User: The target is the iron-sulfur cluster repair protein YtfE from Pseudomonadota: MSSPTQLLPDHHKYCDDLFVAAEDAAARADWAAATTACNHFRAQMAAHFEAEETVLFPDFEATTGMSDGPTQMMRYEHEQMRSLLEQLAQACAARDGGGYAGVAETLLMLLQQHNMKEENILYPMCDQALGSRAQAVGAQMSALLERAGA

The starting design is an 86-residue minibinder: RRRPLFSMALPDLIRRLFFGDDGDAEIVEEDGEIWLYLTDHDGHSHDHRASDDLIRVFDEFDRFVEENPDATRDELEDEFARLLRQ

Co-folded model of the target and the binder:
Amino acid sequence: MSSPTQLLPDHHKYCDDLFVAAEDAAARADWAAATTACNHFRAQMAAHFEAEETVLFPDFEATTGMSDGPTQMMRYEHEQMRSLLEQLAQACAARDGGGYAGVAETLLMLLQQHNMKEENILYPMCDQALGSRAQAVGAQMSALLERAGA
Amino acid sequence: RRRPLFSMALPDLIRRLFFGDDGDAEIVEEDGEIWLYLTDHDGHSHDHRASDDLIRVFDEFDRFVEENPDATRDELEDEFARLLRQ
């Protein structure tokens, strides 16, 4: 069973692969494949946000007392990304290749910065705060992520 | 004269990335290790020992600041994010 600091970067990589698969399908104008890949990508991103927002971030905030800090910024960025994910789905429904590409470019920039802050700074901070709870928290988050994959 | 460990652009950037205009961030050296001290607006603090990879990013960012004295806030943030992706 992995700790959150191992589980979550692996899930970022998995989501990156799904992003690329959806983008490739849209670039080919294969809208059936693009819709399927985009919906899979969006489901995994939603599960990732849910795992962080309902398990990891509350644990960090309760442990450190820091509720108006880095995790609040991450929640804000999650909302920006949720909006962009919806726009990707809308572009698929409209079969709008240019629209998909534009939204995907914006999402990639935000996602790359967001994930790098988490992986290099926030997740190590969470790992330090979790201490002996890492395994139990990892199990909770893994269950949420597995639900999306099922 | 000893130089500061890092330019003030770096702790200011870290503060902005995680707290916006509130809070505080400090980077200090203790016993040969680099520590990041974060303080939110309410005065709650958390310390974190920087990894070797993060220290490398700090060093490279500091060089970028020295080489680019006219860099905008957005340019500094973009460069830091770019370095983290490496």

Where do the two meet?

Expert: The site is a largely nonpolar stretch of YtfE's helices, together with the loop from G65 to G69. The binder's first helix sets L17, F18 and F19 against target M66, G69, P70, K117 and I121. Its second and third strands cover the loop and target P124, M125 and Q128, while its third helix meets target M116 and N120. All structures and binding outcomes here are computed, and none has been tested by experiment.

User: What does the swap D47R do in the binder?

Expert: D47R is predicted to bind better and is carried forward. Position 47, on the third strand, hydrogen-bonds to target Q128 through its backbone with either residue. The change from negative to positive charge may matter, but that unchanged contact does not explain the gain.

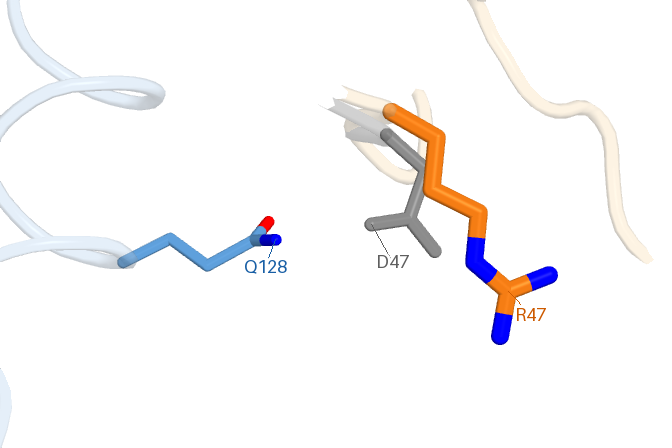
D47R beside target Q128, with the old side chain in gray, the new one in orange and the target residue in blue. Throughout, dashed lines are the polar contacts of just the one model drawn; the text follows the consensus of the predictions, so the two can differ.

User: How does R85P compare with that design?

Expert: The modelled interaction stays about as strong, so R85 remains. At the end of the third helix, proline trades arginine's packing against target M116 for a backbone hydrogen bond to target N120. Binder L38 also gains target M66, while binder L54 loses target I121. These changes may offset one another.

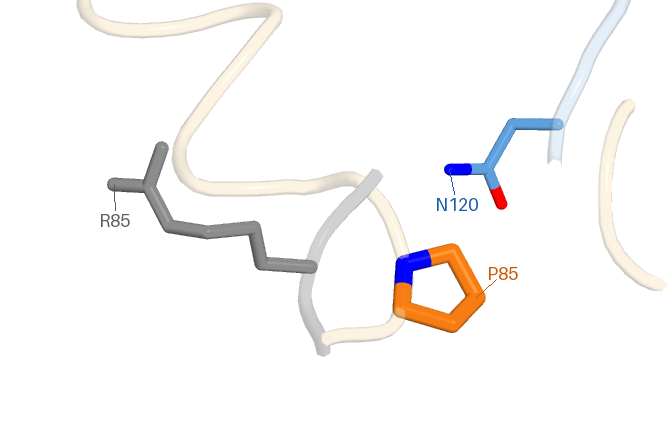
R85P near target N120, with the old binder laid onto the new pose.

User: What about F19Y?

Expert: This candidate is predicted to bind worse, and F19 stays. The phenylalanine, in the first helix, rests against target M66, G69 and P70. With tyrosine the binder cannot be placed reliably, so its contacts are unknown. One possibility is that the added hydroxyl is costly to bury there.

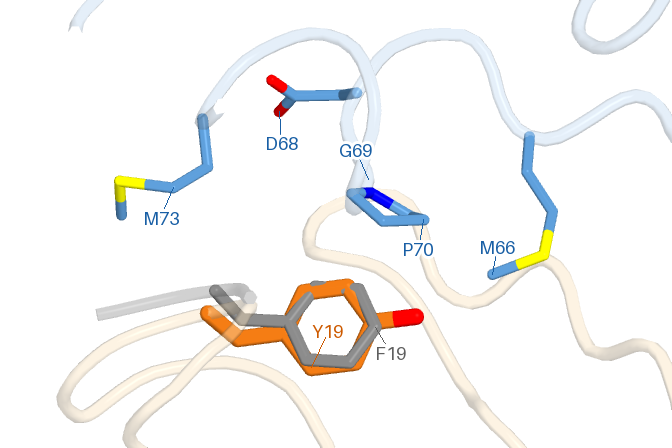
F19Y with target M66, D68, G69, P70 and M73.

User: What happens with H46A?

Expert: The modelled interaction gets much stronger, making this the best design so far. Histidine on the third strand lies against target T64 and M66, whereas alanine meets target F60. Binder L36 gains target I121 and M125, and binder L38 gains target P70. Binder D40 and H41 leave target D68, and binder D42 no longer sits close to that like charge. Removing a bulky polar ring plausibly lets the strands settle onto nonpolar surface while easing repulsion.

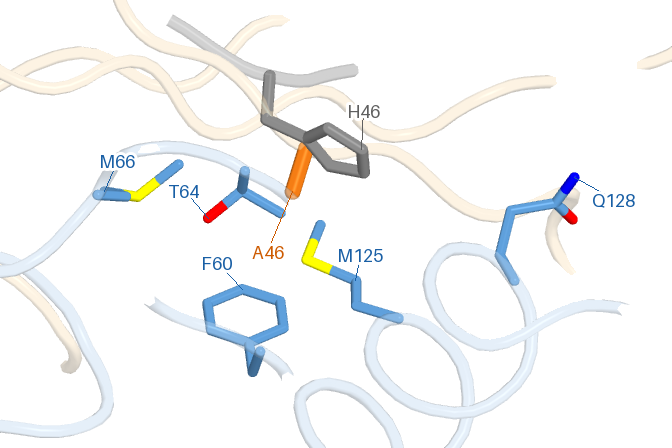
H46A with target F60, T64, M66, M125 and Q128.

User: And H44N, on the same strand?

Expert: Predicted binding is essentially unchanged, so H44 is kept. Both residues hydrogen-bond to the backbone of target G65 and lie against G65 and M66. The amide of asparagine appears able to do the same job as the histidine ring.

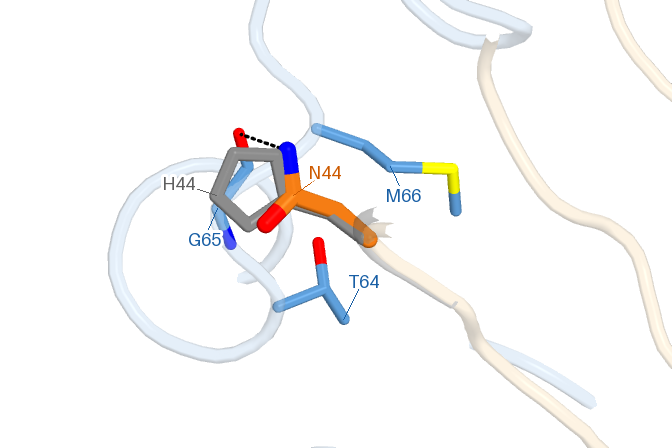
H44N with target T64, G65 and M66.

User: How does L36A fare?

Expert: It is predicted to bind worse and is set aside. Leucine reaches from the second strand to target I121 and M125, while alanine only grazes M125. Binder A46 picks up contact with M125, but that apparently cannot replace the hydrophobic packing of the longer side chain.

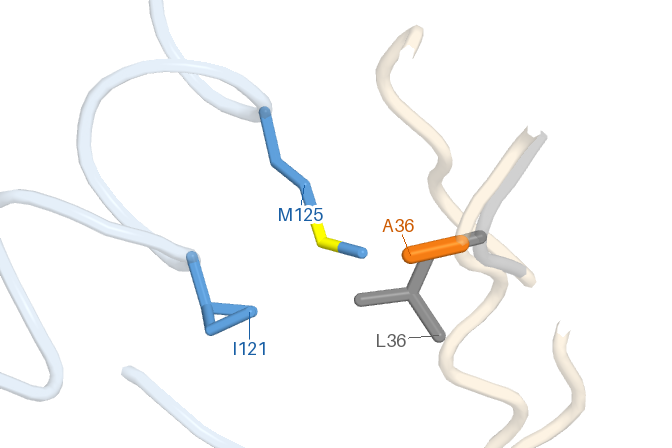
L36A with target I121 and M125.

User: What does H48M do?

Expert: The modelled interaction gets stronger, and M48 joins the best design so far. Histidine at this third-strand position touches target P124 and M125. Methionine keeps both and adds target I121, while binder A46 gains target M125. A flexible nonpolar chain probably fits this hydrophobic patch better than a polar ring.

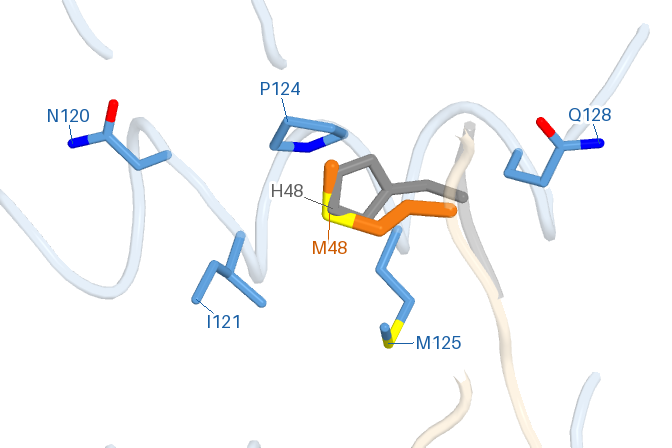
H48M with target N120, I121, P124, M125 and Q128.

User: What is the effect of R85D?

Expert: The candidate is predicted to bind about as well, and the swap is not kept. In the current design R85 has no consistent target partner, while aspartate rests against target M116. Reversing the charge at this helix end seems to matter little.

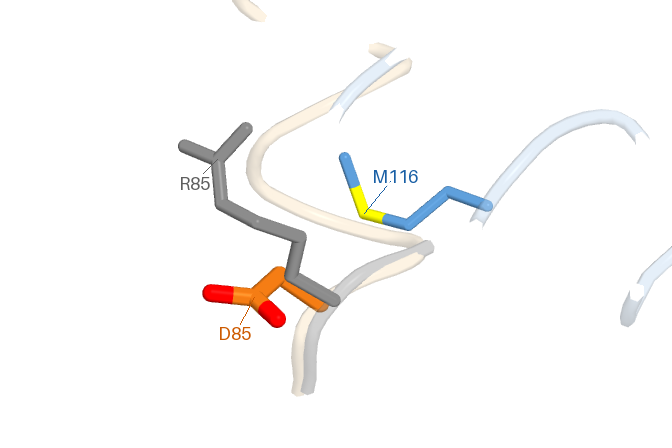
R85D beside target M116.

User: What about S45N?

Expert: The modelled interaction holds level, so serine stays. Either residue at this third-strand position only brushes target T64 and M66, which suggests that the larger amide finds nothing useful to pair with.

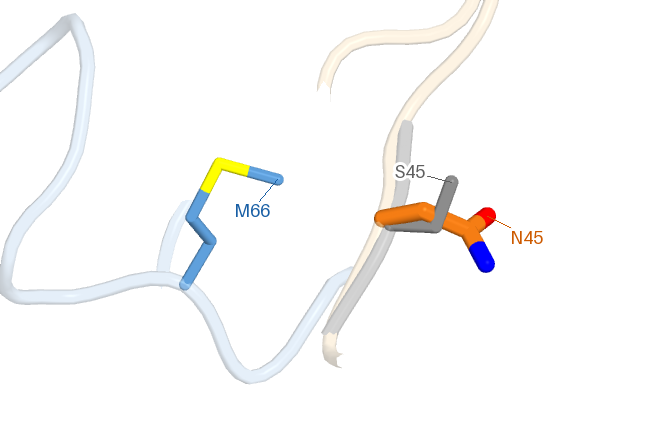
S45N beside target M66.

User: And T39L?

Expert: Predicted binding is much the same, and T39 remains. Threonine, on the second strand, makes no lasting target contact. Leucine just reaches target M66, while binder A46 loses target M125. The added nonpolar surface probably lies too far off the interface to help.

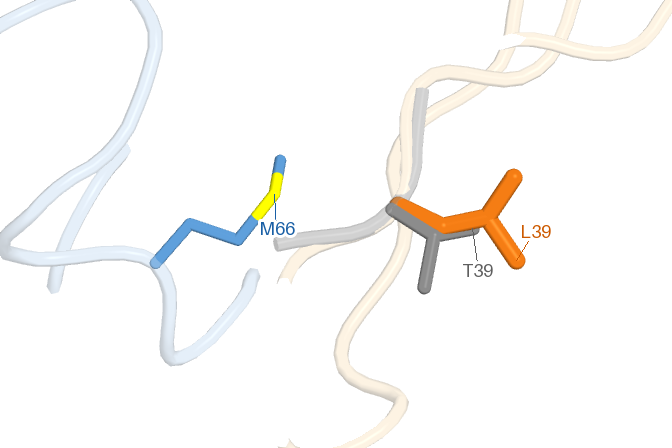
T39L beside target M66.

User: What happens with A81F?

Expert: This candidate is predicted to bind better and becomes the best design so far. Alanine in the third helix has no stable contact with the target, but phenylalanine lies against target Q113, M116 and K117. The ring likely benefits from covering the methionine and the carbon stretches of glutamine and lysine, which offer packing surface despite their polar tips.

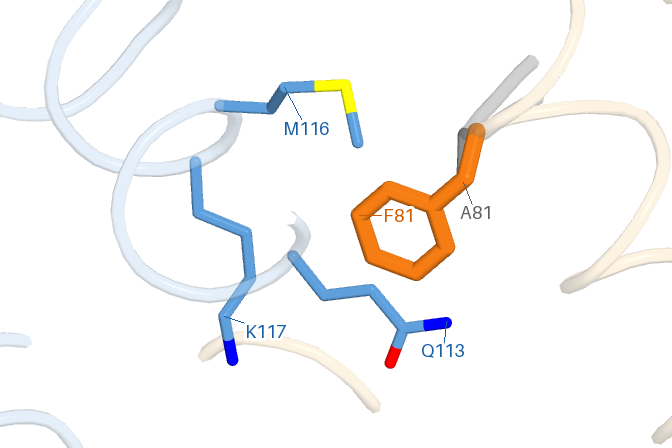
A81F with target Q113, M116 and K117.

User: How does S45N fare with F81 in place?

Expert: It again leaves the modelled interaction about level and is not adopted. Serine and asparagine still only skim target T64 and M66, so the change in the third helix does not seem to alter this position's role.

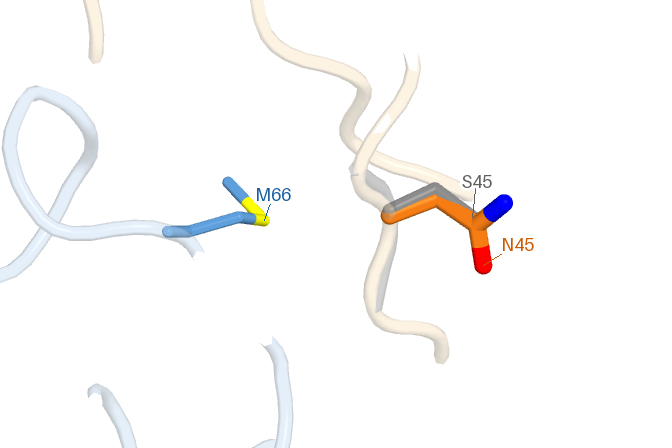
S45N near target M66.

User: What about S45W?

Expert: There is no clear change in predicted binding, and S45 stays. Even tryptophan makes only glancing contact with target T64 and M66. Neighboring side chains on a strand usually point opposite ways, so position 45 may face away from the surface that binder A46 meets.

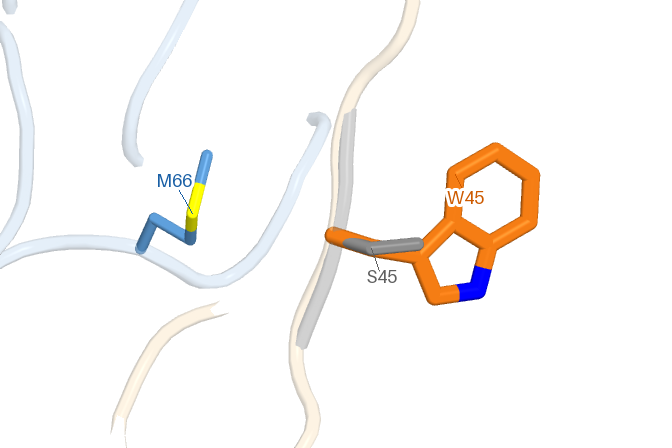
S45W beside target M66.

User: How does F19M compare?

Expert: It is predicted to bind about equally well, so F19 is retained. Methionine keeps target M66 and G69 but gives up P70. Binder L17 also loses its packing against target K117, and binder F18 loses target M74. The contacts do not show why these losses cost so little. Set beside F19Y, the result suggests that a nonpolar side chain matters more here than an aromatic one.

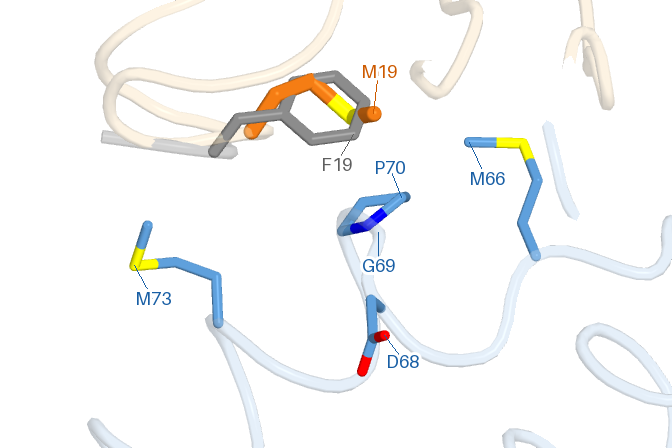
F19M with target M66, D68, G69, P70 and M73.

User: What does R47H do?

Expert: The modelled interaction is about as strong as before, and R47 stays. In this design arginine only grazes target M125 and Q128, whereas histidine packs against Q128. That gain may be balanced by contacts lost between binder W35 and target Q128, binder L38 and target P70, and binder A46 and target M125.

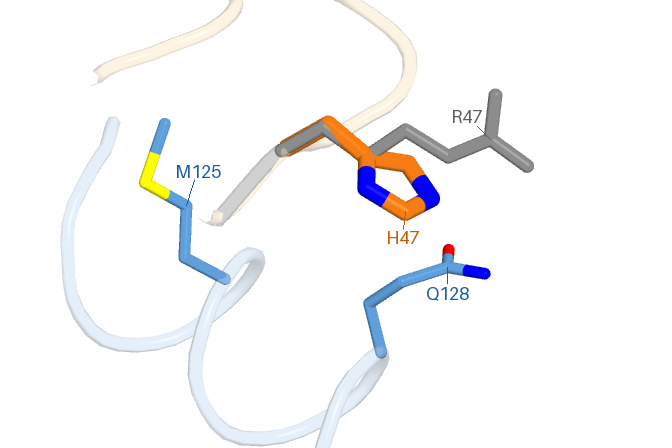
R47H with target M125 and Q128.

User: And R47I?

Expert: Predicted binding hardly moves, so the swap is left out. Isoleucine sits more fully against target Q128 than arginine does, but binder W35 loses Q128 and binder A46 loses target M125. Since arginine, histidine and isoleucine fare alike, the earlier gain from D47R may owe more to removing aspartate than to adding a positive charge.

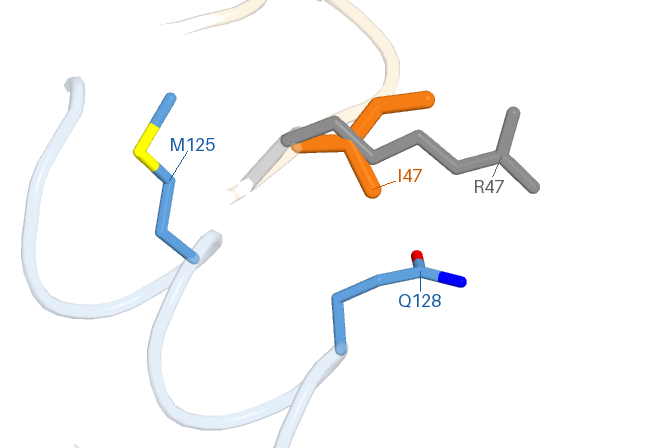
R47I with target M125 and Q128.

User: What is the effect of L38M?

Expert: The candidate is predicted to bind about the same, and L38 remains. Both side chains reach from the second strand to target P70 and M125, as might be expected of nonpolar residues of similar size.

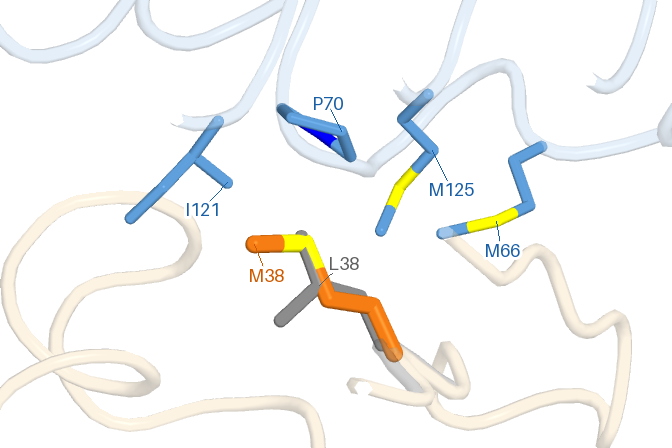
L38M with target M66, P70, I121 and M125.

User: What about A25V?

Expert: The modelled interaction is effectively unchanged, and A25 is kept. This position lies on the first strand, where neither alanine nor valine makes a persistent contact with the target.

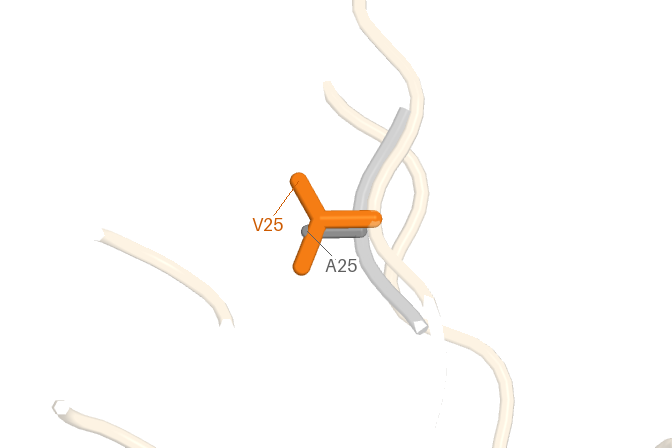
A25V, with no target residue close enough to be drawn.

User: How does R85W fare?

Expert: It makes little difference to predicted binding, so R85 stays. Arginine here rests against target M116, and tryptophan adds target Q112. With proline and aspartate also neutral, this position next to the chain's end probably contributes little.

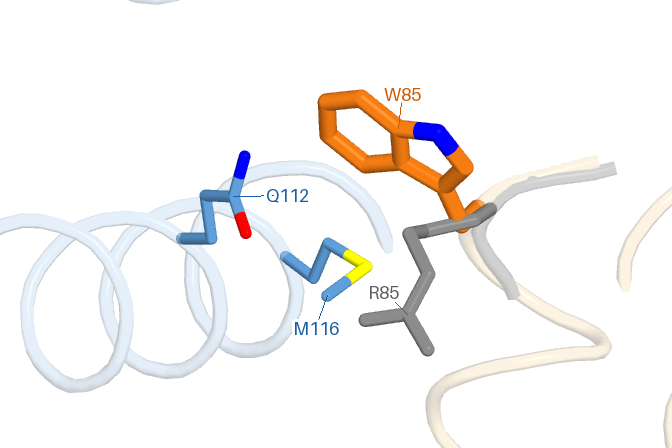
R85W with target Q112 and M116.

User: Which design is best overall?

Expert: The design carrying D47R+H46A+H48M+A81F, which is predicted to bind far better than the start and has a confidently modelled interface. Its sequence is: RRRPLFSMALPDLIRRLFFGDDGDAEIVEEDGEIWLYLTDHDGHSARMRASDDLIRVFDEFDRFVEENPDATRDELEDEFFRLLRQ

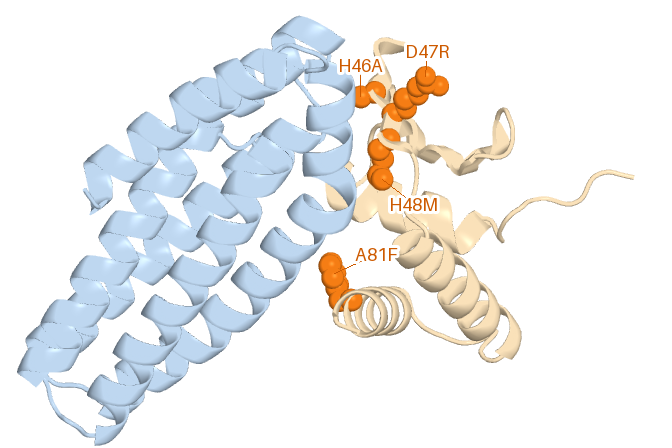
The whole final complex, with the target in pale blue, the binder in pale orange and the side chains that differ from the start as orange spheres.

User: What does this target want from a binder?

Expert: The predictions favor nonpolar side chains sized to the surface formed by target F60, P70, I121, P124 and M125. On the binder's strands, that means a small alanine at 46, the source of the largest predicted gain, with leucine at 36, leucine or methionine at 38, and methionine at 48.

The binder's helices extend that surface. F18 lies against target P70, M74, K117 and I121, and L17 and L84 also make contact, though none of the three is varied. Position 19 accepts phenylalanine or methionine against the target loop, and phenylalanine at 81 covers target Q113, M116 and K117. At binder position 44, either histidine or asparagine supplies a hydrogen bond to the backbone of target G65.

In the binder, the predictions disfavor tyrosine at 19, shortening 36 to alanine, histidine at 46 or 48, and aspartate at 47. Keeping acidic side chains away from target D68 may also help, although no candidate isolates that effect. The swaps at binder positions 25, 39, 45 and 85 leave predicted binding about the same, even when they add a contact.